User: A tyrosine at the end of a strand, with a loop arginine close by, marks this site on the toxin ParE1/3/4 from Bacillota. The binder is an antibody Fv.

The target is: MSGHKVVYSEQAEKDLREIYEYIALTLLEPDIAKGQARRIMDAVVKLHHMPLRHQLYEKEPWRSKGLRVLPVDNYLVFYLPVEKQKTVAVVRIMYGGRNVEEQLLRTDTDK

The starting design is: VH: QVQLKESGPGLVAPSQSLSITCTVSGFSLTSNGINWVRQPPEKGLEWLGMIFSDGSAAYNSALKSRLSITKDNSKSQVFLKMNSLQTDDTARYYCAMFSFYIDSNYWGQGTLVTVSA VL: NIMMTQSPSSLAVSAGEKVTMSCKSSQSLLFPQAKDDILAWYQQKPGQSPKLLIYWASSRKSGVPDRFTGSGSGTDFTLTINSVQTEDLAVYYCHQYSGRRTFGGGTKLEIK

In silico complex, binder last:
Amino acid sequence: MSGHKVVYSEQAEKDLREIYEYIALTLLEPDIAKGQARRIMDAVVKLHHMPLRHQLYEKEPWRSKGLRVLPVDNYLVFYLPVEKQKTVAVVRIMYGGRNVEEQLLRTDTDK
Amino acid sequence: QVQLKESGPGLVAPSQSLSITCTVSGFSLTSNGINWVRQPPEKGLEWLGMIFSDGSAAYNSALKSRLSITKDNSKSQVFLKMNSLQTDDTARYYCAMFSFYIDSNYWGQGTLVTVSA
Amino acid sequence: NIMMTQSPSSLAVSAGEKVTMSCKSSQSLLFPQAKDDILAWYQQKPGQSPKLLIYWASSRKSGVPDRFTGSGSGTDFTLTINSVQTEDLAVYYCHQYSGRRTFGGGTKLEIK
Repeated sequence: MSGHKVVYSEQAEKDLREIYEYIALTLLEPDIAKGQARRIMDAVVKLHHMPLRHQLYEKEPWRSKGLRVLPVDNYLVFYLPVEKQKTVAVVRIMYGGRNVEEQLLRTDTDK
Repeated sequence: QVQLKESGPGLVAPSQSLSITCTVSGFSLTSNGINWVRQPPEKGLEWLGMIFSDGSAAYNSALKSRLSITKDNSKSQVFLKMNSLQTDDTARYYCAMFSFYIDSNYWGQGTLVTVSA
Repeated sequence: NIMMTQSPSSLAVSAGEKVTMSCKSSQSLLFPQAKDDILAWYQQKPGQSPKLLIYWASSRKSGVPDRFTGSGSGTDFTLTINSVQTEDLAVYYCHQYSGRRTFGGGTKLEIK
């Protein structure tokens, strides 16, 4: 049980809920929605081990801030390893698209 | 260098099963799903199904009862199995990885499967 | 379950002319979290595998000429070729890539 504690920000929890609700309630595909949410959550749990293994997001200022990207199918999990506290903070979970940078800019990472 | 290559039987008799292997390189099956698409001669594209990063699958609802998609992550291979073939299953079968985050979209060359008595 | 309907099924134009073709979905493709539509356009030239032209309804893939323009949102989408070239002879497919994926029936473009 050694390793990093993995926590979701409020925005990341909302992101995951919105992804689930769109697939389940708008697309009417609840079995696919459940599977996608499970795959994302399972991948996030694994970040307790070696959280620096995934690539830095390549655009500034995020690269210099240490923001890392974990792809899960067509979704991107953005997280910050906080080594001093042995914590991984999941910042955002988004469908990989052209508005990712705009949504990151609206995300408060200074907590 | 993402690459996908289909390998299939070419000719299959009616009522038999089809098995096609997609071998991938340049990306991880644990992070990306793989789609199967077919195209009958002189006709349009038909999505058959996909396998997700965790090995679960989704299928075209009209074909679901005849399809099975599985994979072996360690061999970088995805497998399509289709049962109870009929002559209208004659098509070119593609595997593809659709990634729109970095505007990447990769198709294999496709493999022709002919169902003939 | 999302049906994709393309029209017309075929058309023929002279080189240099403007072409539009339609794609309609049975459900909205606007993904609220992404604030964008989960729709792509493919070009398939004779004897070739399909190639991505447009994704997110209006974003051109790298290397696609700017004469290709995607537009629309929700359930109604349009591909426009502003000045058709002879190499644009192809079948064009729309494709939704949310949950289960679906292709339209295609629009065949011929050059007179």

How do they meet?

Expert: All structures and binding effects here come from computation rather than measurement. Numbering runs sequentially along each chain. Binder residues carry VH or VL, and unlabelled residues are the target's.

That tyrosine, Y95, lies against VL F31, VL I38, VL W56 and VL Y97. The arginine, R98, forms a salt bridge with VL D36 and hydrogen bonds with CDR-L2. CDR-H2 meets R39 and D73.

User: Each step builds on the best design so far, the parent sequence. How do VH D54T and VH S99D affect the favourability of binding?

Expert: It goes down in the prediction, so the parent sequence stays. Threonine cannot keep the salt bridge from VH D54 to R39, and the other swap puts a charge where VH S99 only grazes N74. Either could hurt, but the variant has no reliable modelled pose.

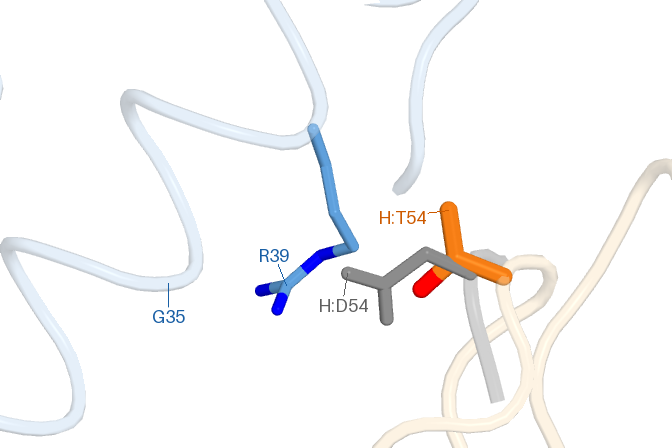
VH D54T is shown near G35 and R39, with the old side chain gray, the new one orange and target residues blue. Here and below, any dashes link polar atoms that lie close in one sampled model; some don't hold up in repeat predictions, and the text doesn't count them.

User: Would VL L29W with VL K35R be a gain or a loss for binding?

Expert: A large predicted loss, and both are dropped. In CDR-L1, VL L29 only brushes Y22, while VL K35 sits near the likewise positive R106. Arginine keeps that charge, and bulky tryptophan may distort the loop, though no dependable pose shows this.

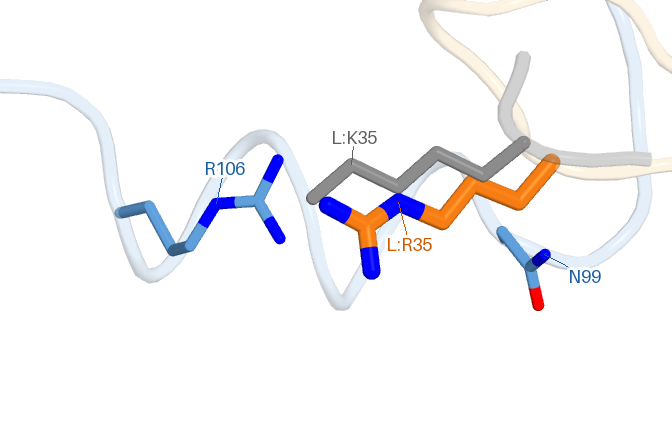
VL K35R is shown with N99 and R106.

User: Is VH S53N enhancing, neutral or detrimental for affinity?

Expert: Enhancing, as computed, and it joins the parent sequence. The CDR-H2 serine hydrogen-bonds to D73 through both backbone and side chain, whereas asparagine hardly meets it. The contacts don't explain this improvement.

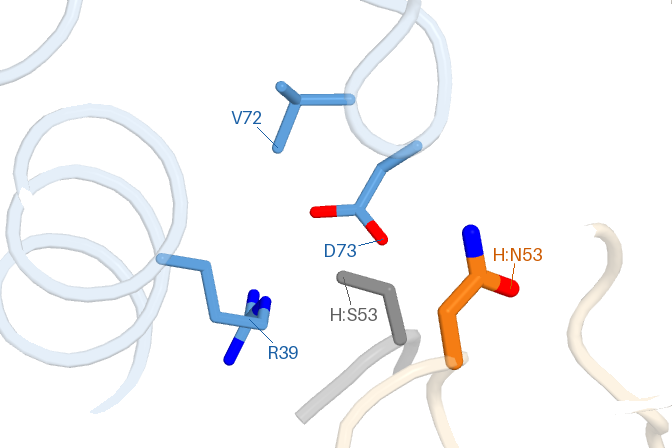
VH S53N appears with R39, V72 and D73.

User: What happens to the favourability of binding with VH G33Q and VL I38L?

Expert: It is predicted to rise, and both swaps carry forward. The CDR-H1 glycine has no lasting target contact, but glutamine reaches D73. Leucine rests against Y95, as isoleucine does. Elsewhere, VL Q27 gains a hydrogen bond to the T26 backbone, and VL S98 settles against L27. Glutamine's reach is a plausible cause, though neither swap is tested alone.

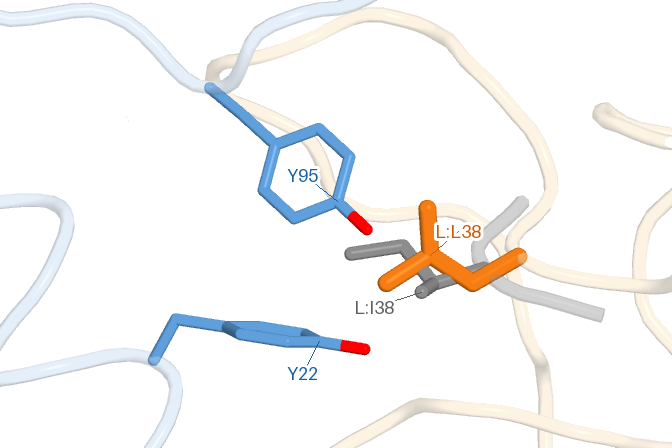
VL I38L is drawn with Y22 and Y95.

User: Does binding gain or lose from VL D36L?

Expert: It loses heavily in the prediction, so aspartate stays. Aspartate lies against R98, pairs with its charge and hydrogen-bonds to its backbone. Leucine is similar in size but nonpolar, and only skims Y95, G97, R98 and N99. The backbone hydrogen bonds from VL K35 to N99 and VL W56 to R98 also disappear, as does the VL Q27 bond. The carboxylate probably anchors the surrounding polar network.

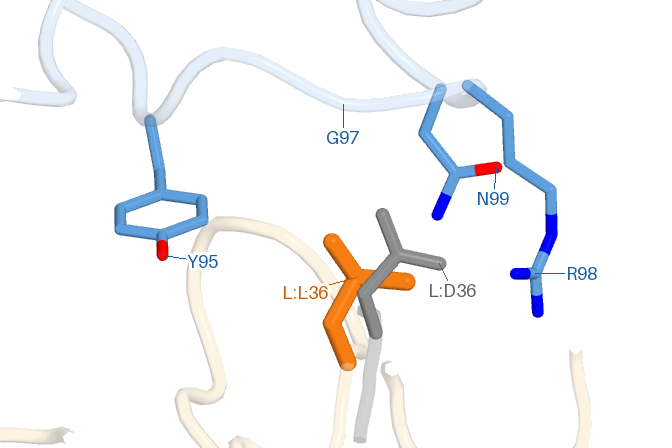
VL D36L is shown with Y95, G97, R98 and N99.

User: How would you classify the effect of VH F52D plus VL Q33Y on affinity?

Expert: Strongly detrimental, as modelled, and neither is kept. VH F52 lies against R39, so aspartate offers an opposite charge but sacrifices the ring. VL Q33 touches I19 and hydrogen-bonds to the I93 and Y95 backbones, a role tyrosine may be too bulky to fill. With no trustworthy pose, the blame stays unassigned.

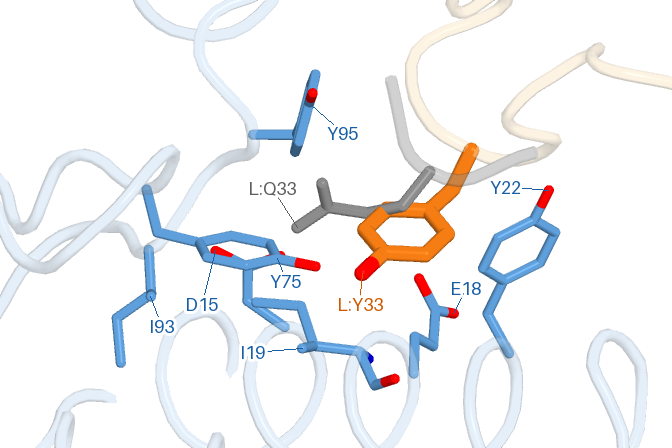
VL Q33Y appears with target residues including I19, I93 and Y95.

User: How does the favourability of binding respond to VL S28R and VL L29I?

Expert: It falls sharply in the computation, leaving the parent sequence unchanged. Both positions only graze Y22, before and after. The VL L30 backbone gains a hydrogen bond to Y22, while VL Q27 loses its bond to T26. CDR-L1 may be shifting, but these contacts hardly explain so large a fall.

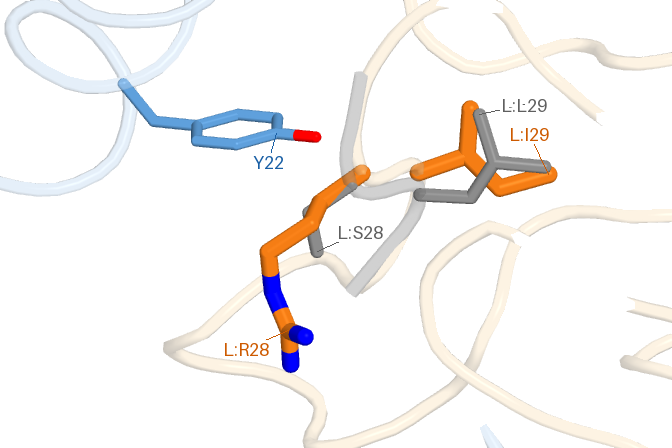
VL L29I and VL S28R are drawn with Y22.

User: Would VL S28V with VL A34Y be a gain or a loss?

Expert: A large predicted loss, so both are discarded. VL S28 is peripheral, but VL A34 nestles against Y95 and hydrogen-bonds to N99 through its backbone. Tyrosine may overcrowd a space that suits a methyl group. The variant's placement is uncertain, however, and valine could contribute.

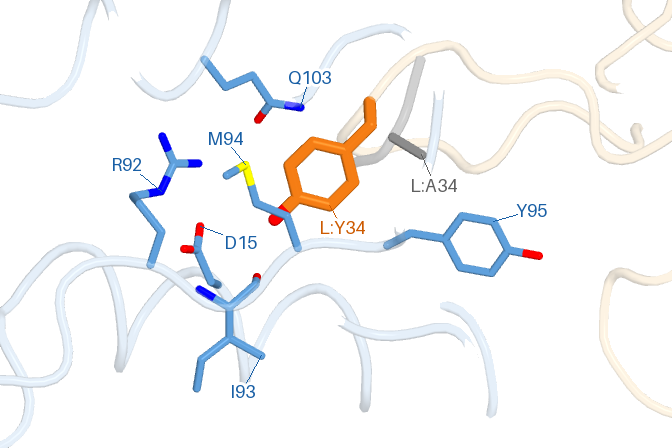
VL A34Y is laid onto the earlier design's pose, with target residues including M94, Y95 and Q103.

User: Are VL S28Y and VL S98V together enhancing, neutral or detrimental?

Expert: About neutral for predicted affinity, and the parent sequence stands. Tyrosine, like serine, only brushes Y22. In CDR-L3, valine keeps the L27 contact and adds Y22. VH Y101 also meets P71, while the VL Q27 bond is lost. The extra packing brings no clear net benefit.

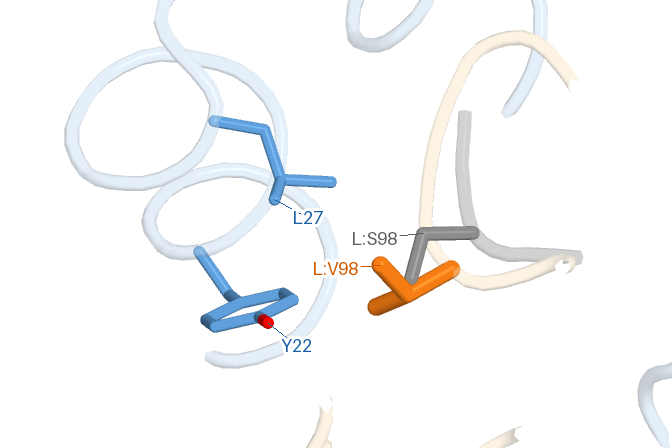
VL S98V is shown with Y22 and L27.

User: How does VL S28R alone affect the favourability of binding?

Expert: It goes down in the model, so serine stays. Arginine gives up the faint Y22 contact, and the VL Q27 bond goes again. That bond also vanishes in the preceding neutral step, making it a poor explanation. The drop is smaller than with VL L29I included, suggesting that isoleucine adds harm in that pair.

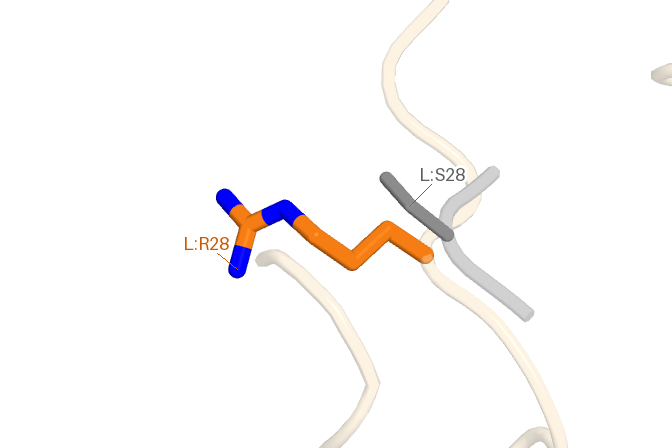
VL S28R is shown with no target residue close enough to draw.

User: Is VL P32G with VL W56H a gain or a loss for binding?

Expert: A severe computed loss, and neither carries forward. VL P32 rests on Y22, while VL W56 covers G97 and R98 and hydrogen-bonds to R98 through its backbone. Glycine may loosen CDR-L1, and histidine offers less surface than tryptophan. No reliable pose emerges to check either idea.

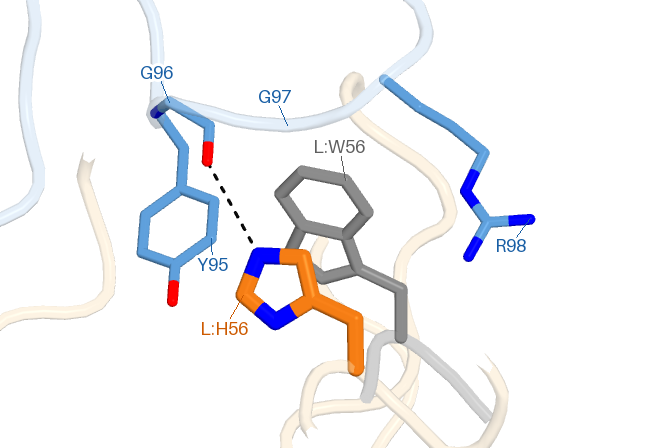
VL W56H appears with Y95, G96, G97 and R98.

User: How do VH F52Y and VL F31Y classify for affinity?

Expert: As enhancing, by prediction, and both enter the parent sequence. Each keeps its ring and adds a hydroxyl. VH Y52 retains R39 and also reaches D73. VL Y31 stays against Y22 and Y95 and now hydrogen-bonds to Y75. It and VL Q33 lose their packing against I19, and the VL Q27 bond goes. The hydroxyls plausibly suit these partly polar surroundings, though the credit cannot be divided.

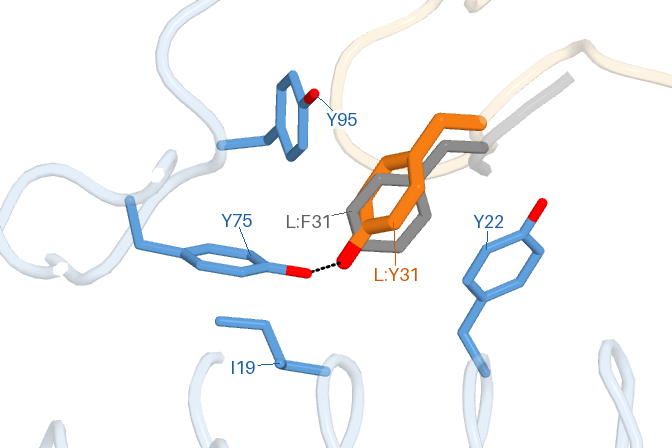
VL F31Y is drawn with I19, Y22, Y75 and Y95.

User: Does binding become more or less favourable with VL G99L and VL R101N?

Expert: More favourable, as modelled, and both are kept. In CDR-L3, glycine only skims L27, whereas leucine lies against E29. The arginine grazes N74, and asparagine has no stable contact. VL Q33 gains a backbone hydrogen bond to N99, while VH S56 loses its bond to R39 and VL R100 its packing against E29. Either the added leucine surface or the removed charge could be helping.

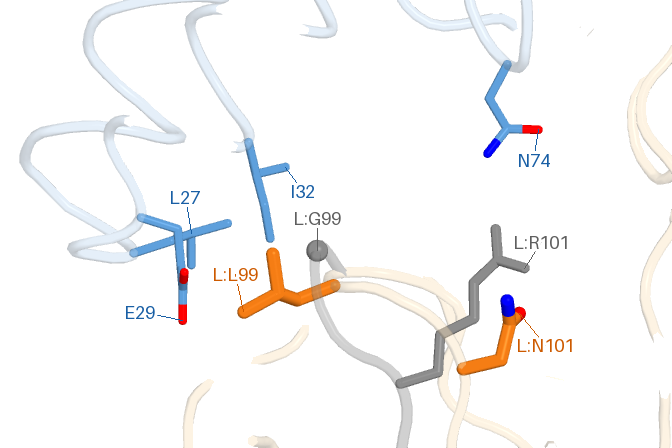
VL G99L and VL R101N are shown with L27, E29, I32 and N74.

User: Would VH I102L with VL K35E be a gain or a loss?

Expert: Neither one, in the prediction, so the parent sequence holds. VH position 102 makes no persistent contact with either side chain, and VL position 35 only brushes N99 with either charge. Both seem marginal to the interface.

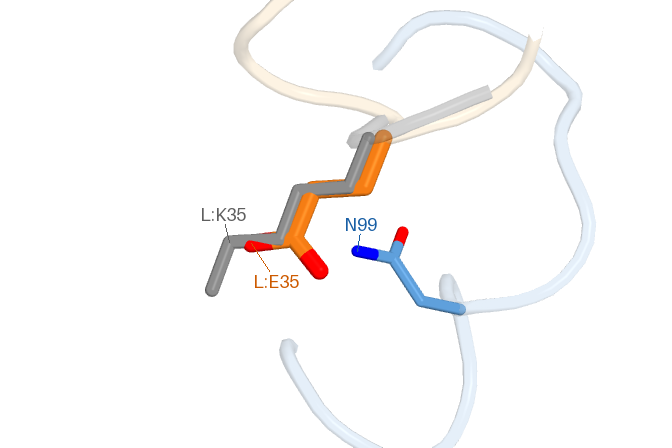
VL K35E appears with N99.

User: Is VH Y101A plus VL L99I enhancing, neutral or detrimental?

Expert: Roughly neutral for computed affinity, and neither is adopted. The CDR-H3 tyrosine lightly touches P71, D73 and G96, and alanine only G96. Isoleucine adds L27 and I32 to the E29 contact, while VH Q33 loses its packing against D73. The effects may be small, or may cancel.

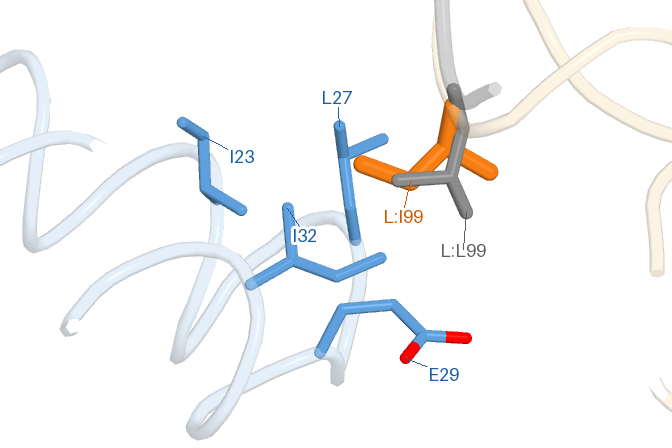
VL L99I is drawn with I23, L27, E29 and I32.

User: How is the favourability of binding affected by VH Q33E and VL L30I?

Expert: It is essentially unaffected in the model, so the parent sequence stays. Glutamate still lies against D73, though it brings like charges together. VL position 30 hydrogen-bonds to Y22 through its backbone, which isoleucine preserves.

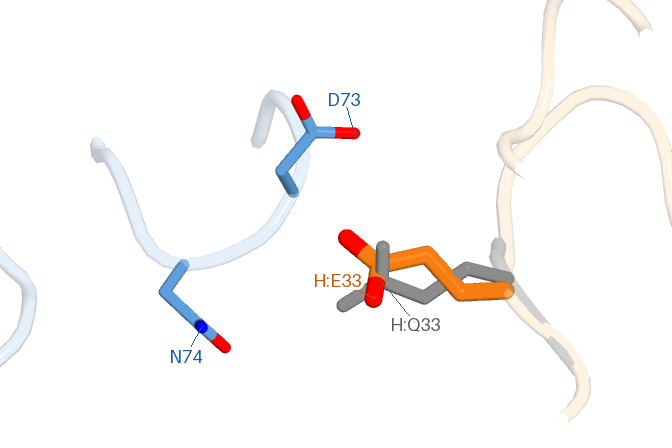
VH Q33E is shown with D73 and N74.

User: Which design comes out best overall?

Expert: The one carrying VH G33Q, VH F52Y, VH S53N, VL F31Y, VL I38L, VL G99L and VL R101N. Its predicted binding is far better than the starting design's, and its interface is modelled with confidence.

Its sequence is: VH: QVQLKESGPGLVAPSQSLSITCTVSGFSLTSNQINWVRQPPEKGLEWLGMIYNDGSAAYNSALKSRLSITKDNSKSQVFLKMNSLQTDDTARYYCAMFSFYIDSNYWGQGTLVTVSA VL: NIMMTQSPSSLAVSAGEKVTMSCKSSQSLLYPQAKDDLLAWYQQKPGQSPKLLIYWASSRKSGVPDRFTGSGSGTDFTLTINSVQTEDLAVYYCHQYSLRNTFGGGTKLEIK

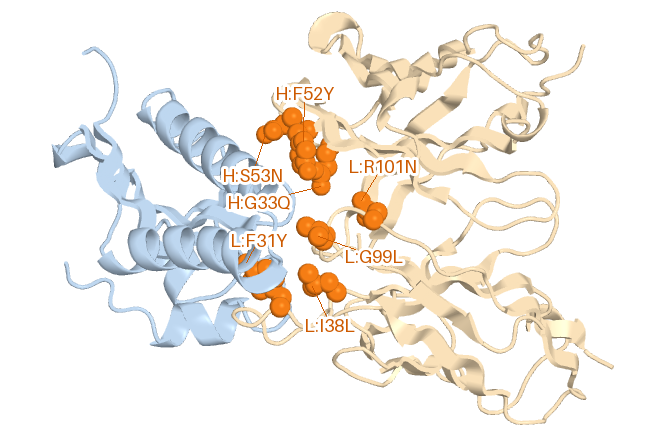
The final complex shows the target in pale blue and the binder in pale orange, with side chains that differ from the start as orange spheres.

User: What does this target want from a binder?

Expert: The predictions favour an interface carried mainly by VL. The clearest requirement is the carboxylate of VL D36 at R98, surrounded by the broad ring of VL W56 and the hydroxyls of VL S58 and VL S59. Around Y22, Y75 and Y95, they favour aromatic VL Y31, compact VL P32 and VL A34, and aliphatic VL L38, with the amide of VL Q33 bonding to the target's backbone.

Toward the edges, they favour VH Q33 and VH Y52 against D73, asparagine at VH position 53, VH D54 beside R39, and an aliphatic side chain at VL position 99. Most of these preferences rest on contacts or paired swaps, so they are less certain individually.

They argue against leucine at VL position 36 and arginine at VL position 28. More tentatively, they disfavour replacing VL L29, enlarging VL Q33 or VL A34, and shrinking VL P32, VL W56 or the aromatic residue at VH position 52.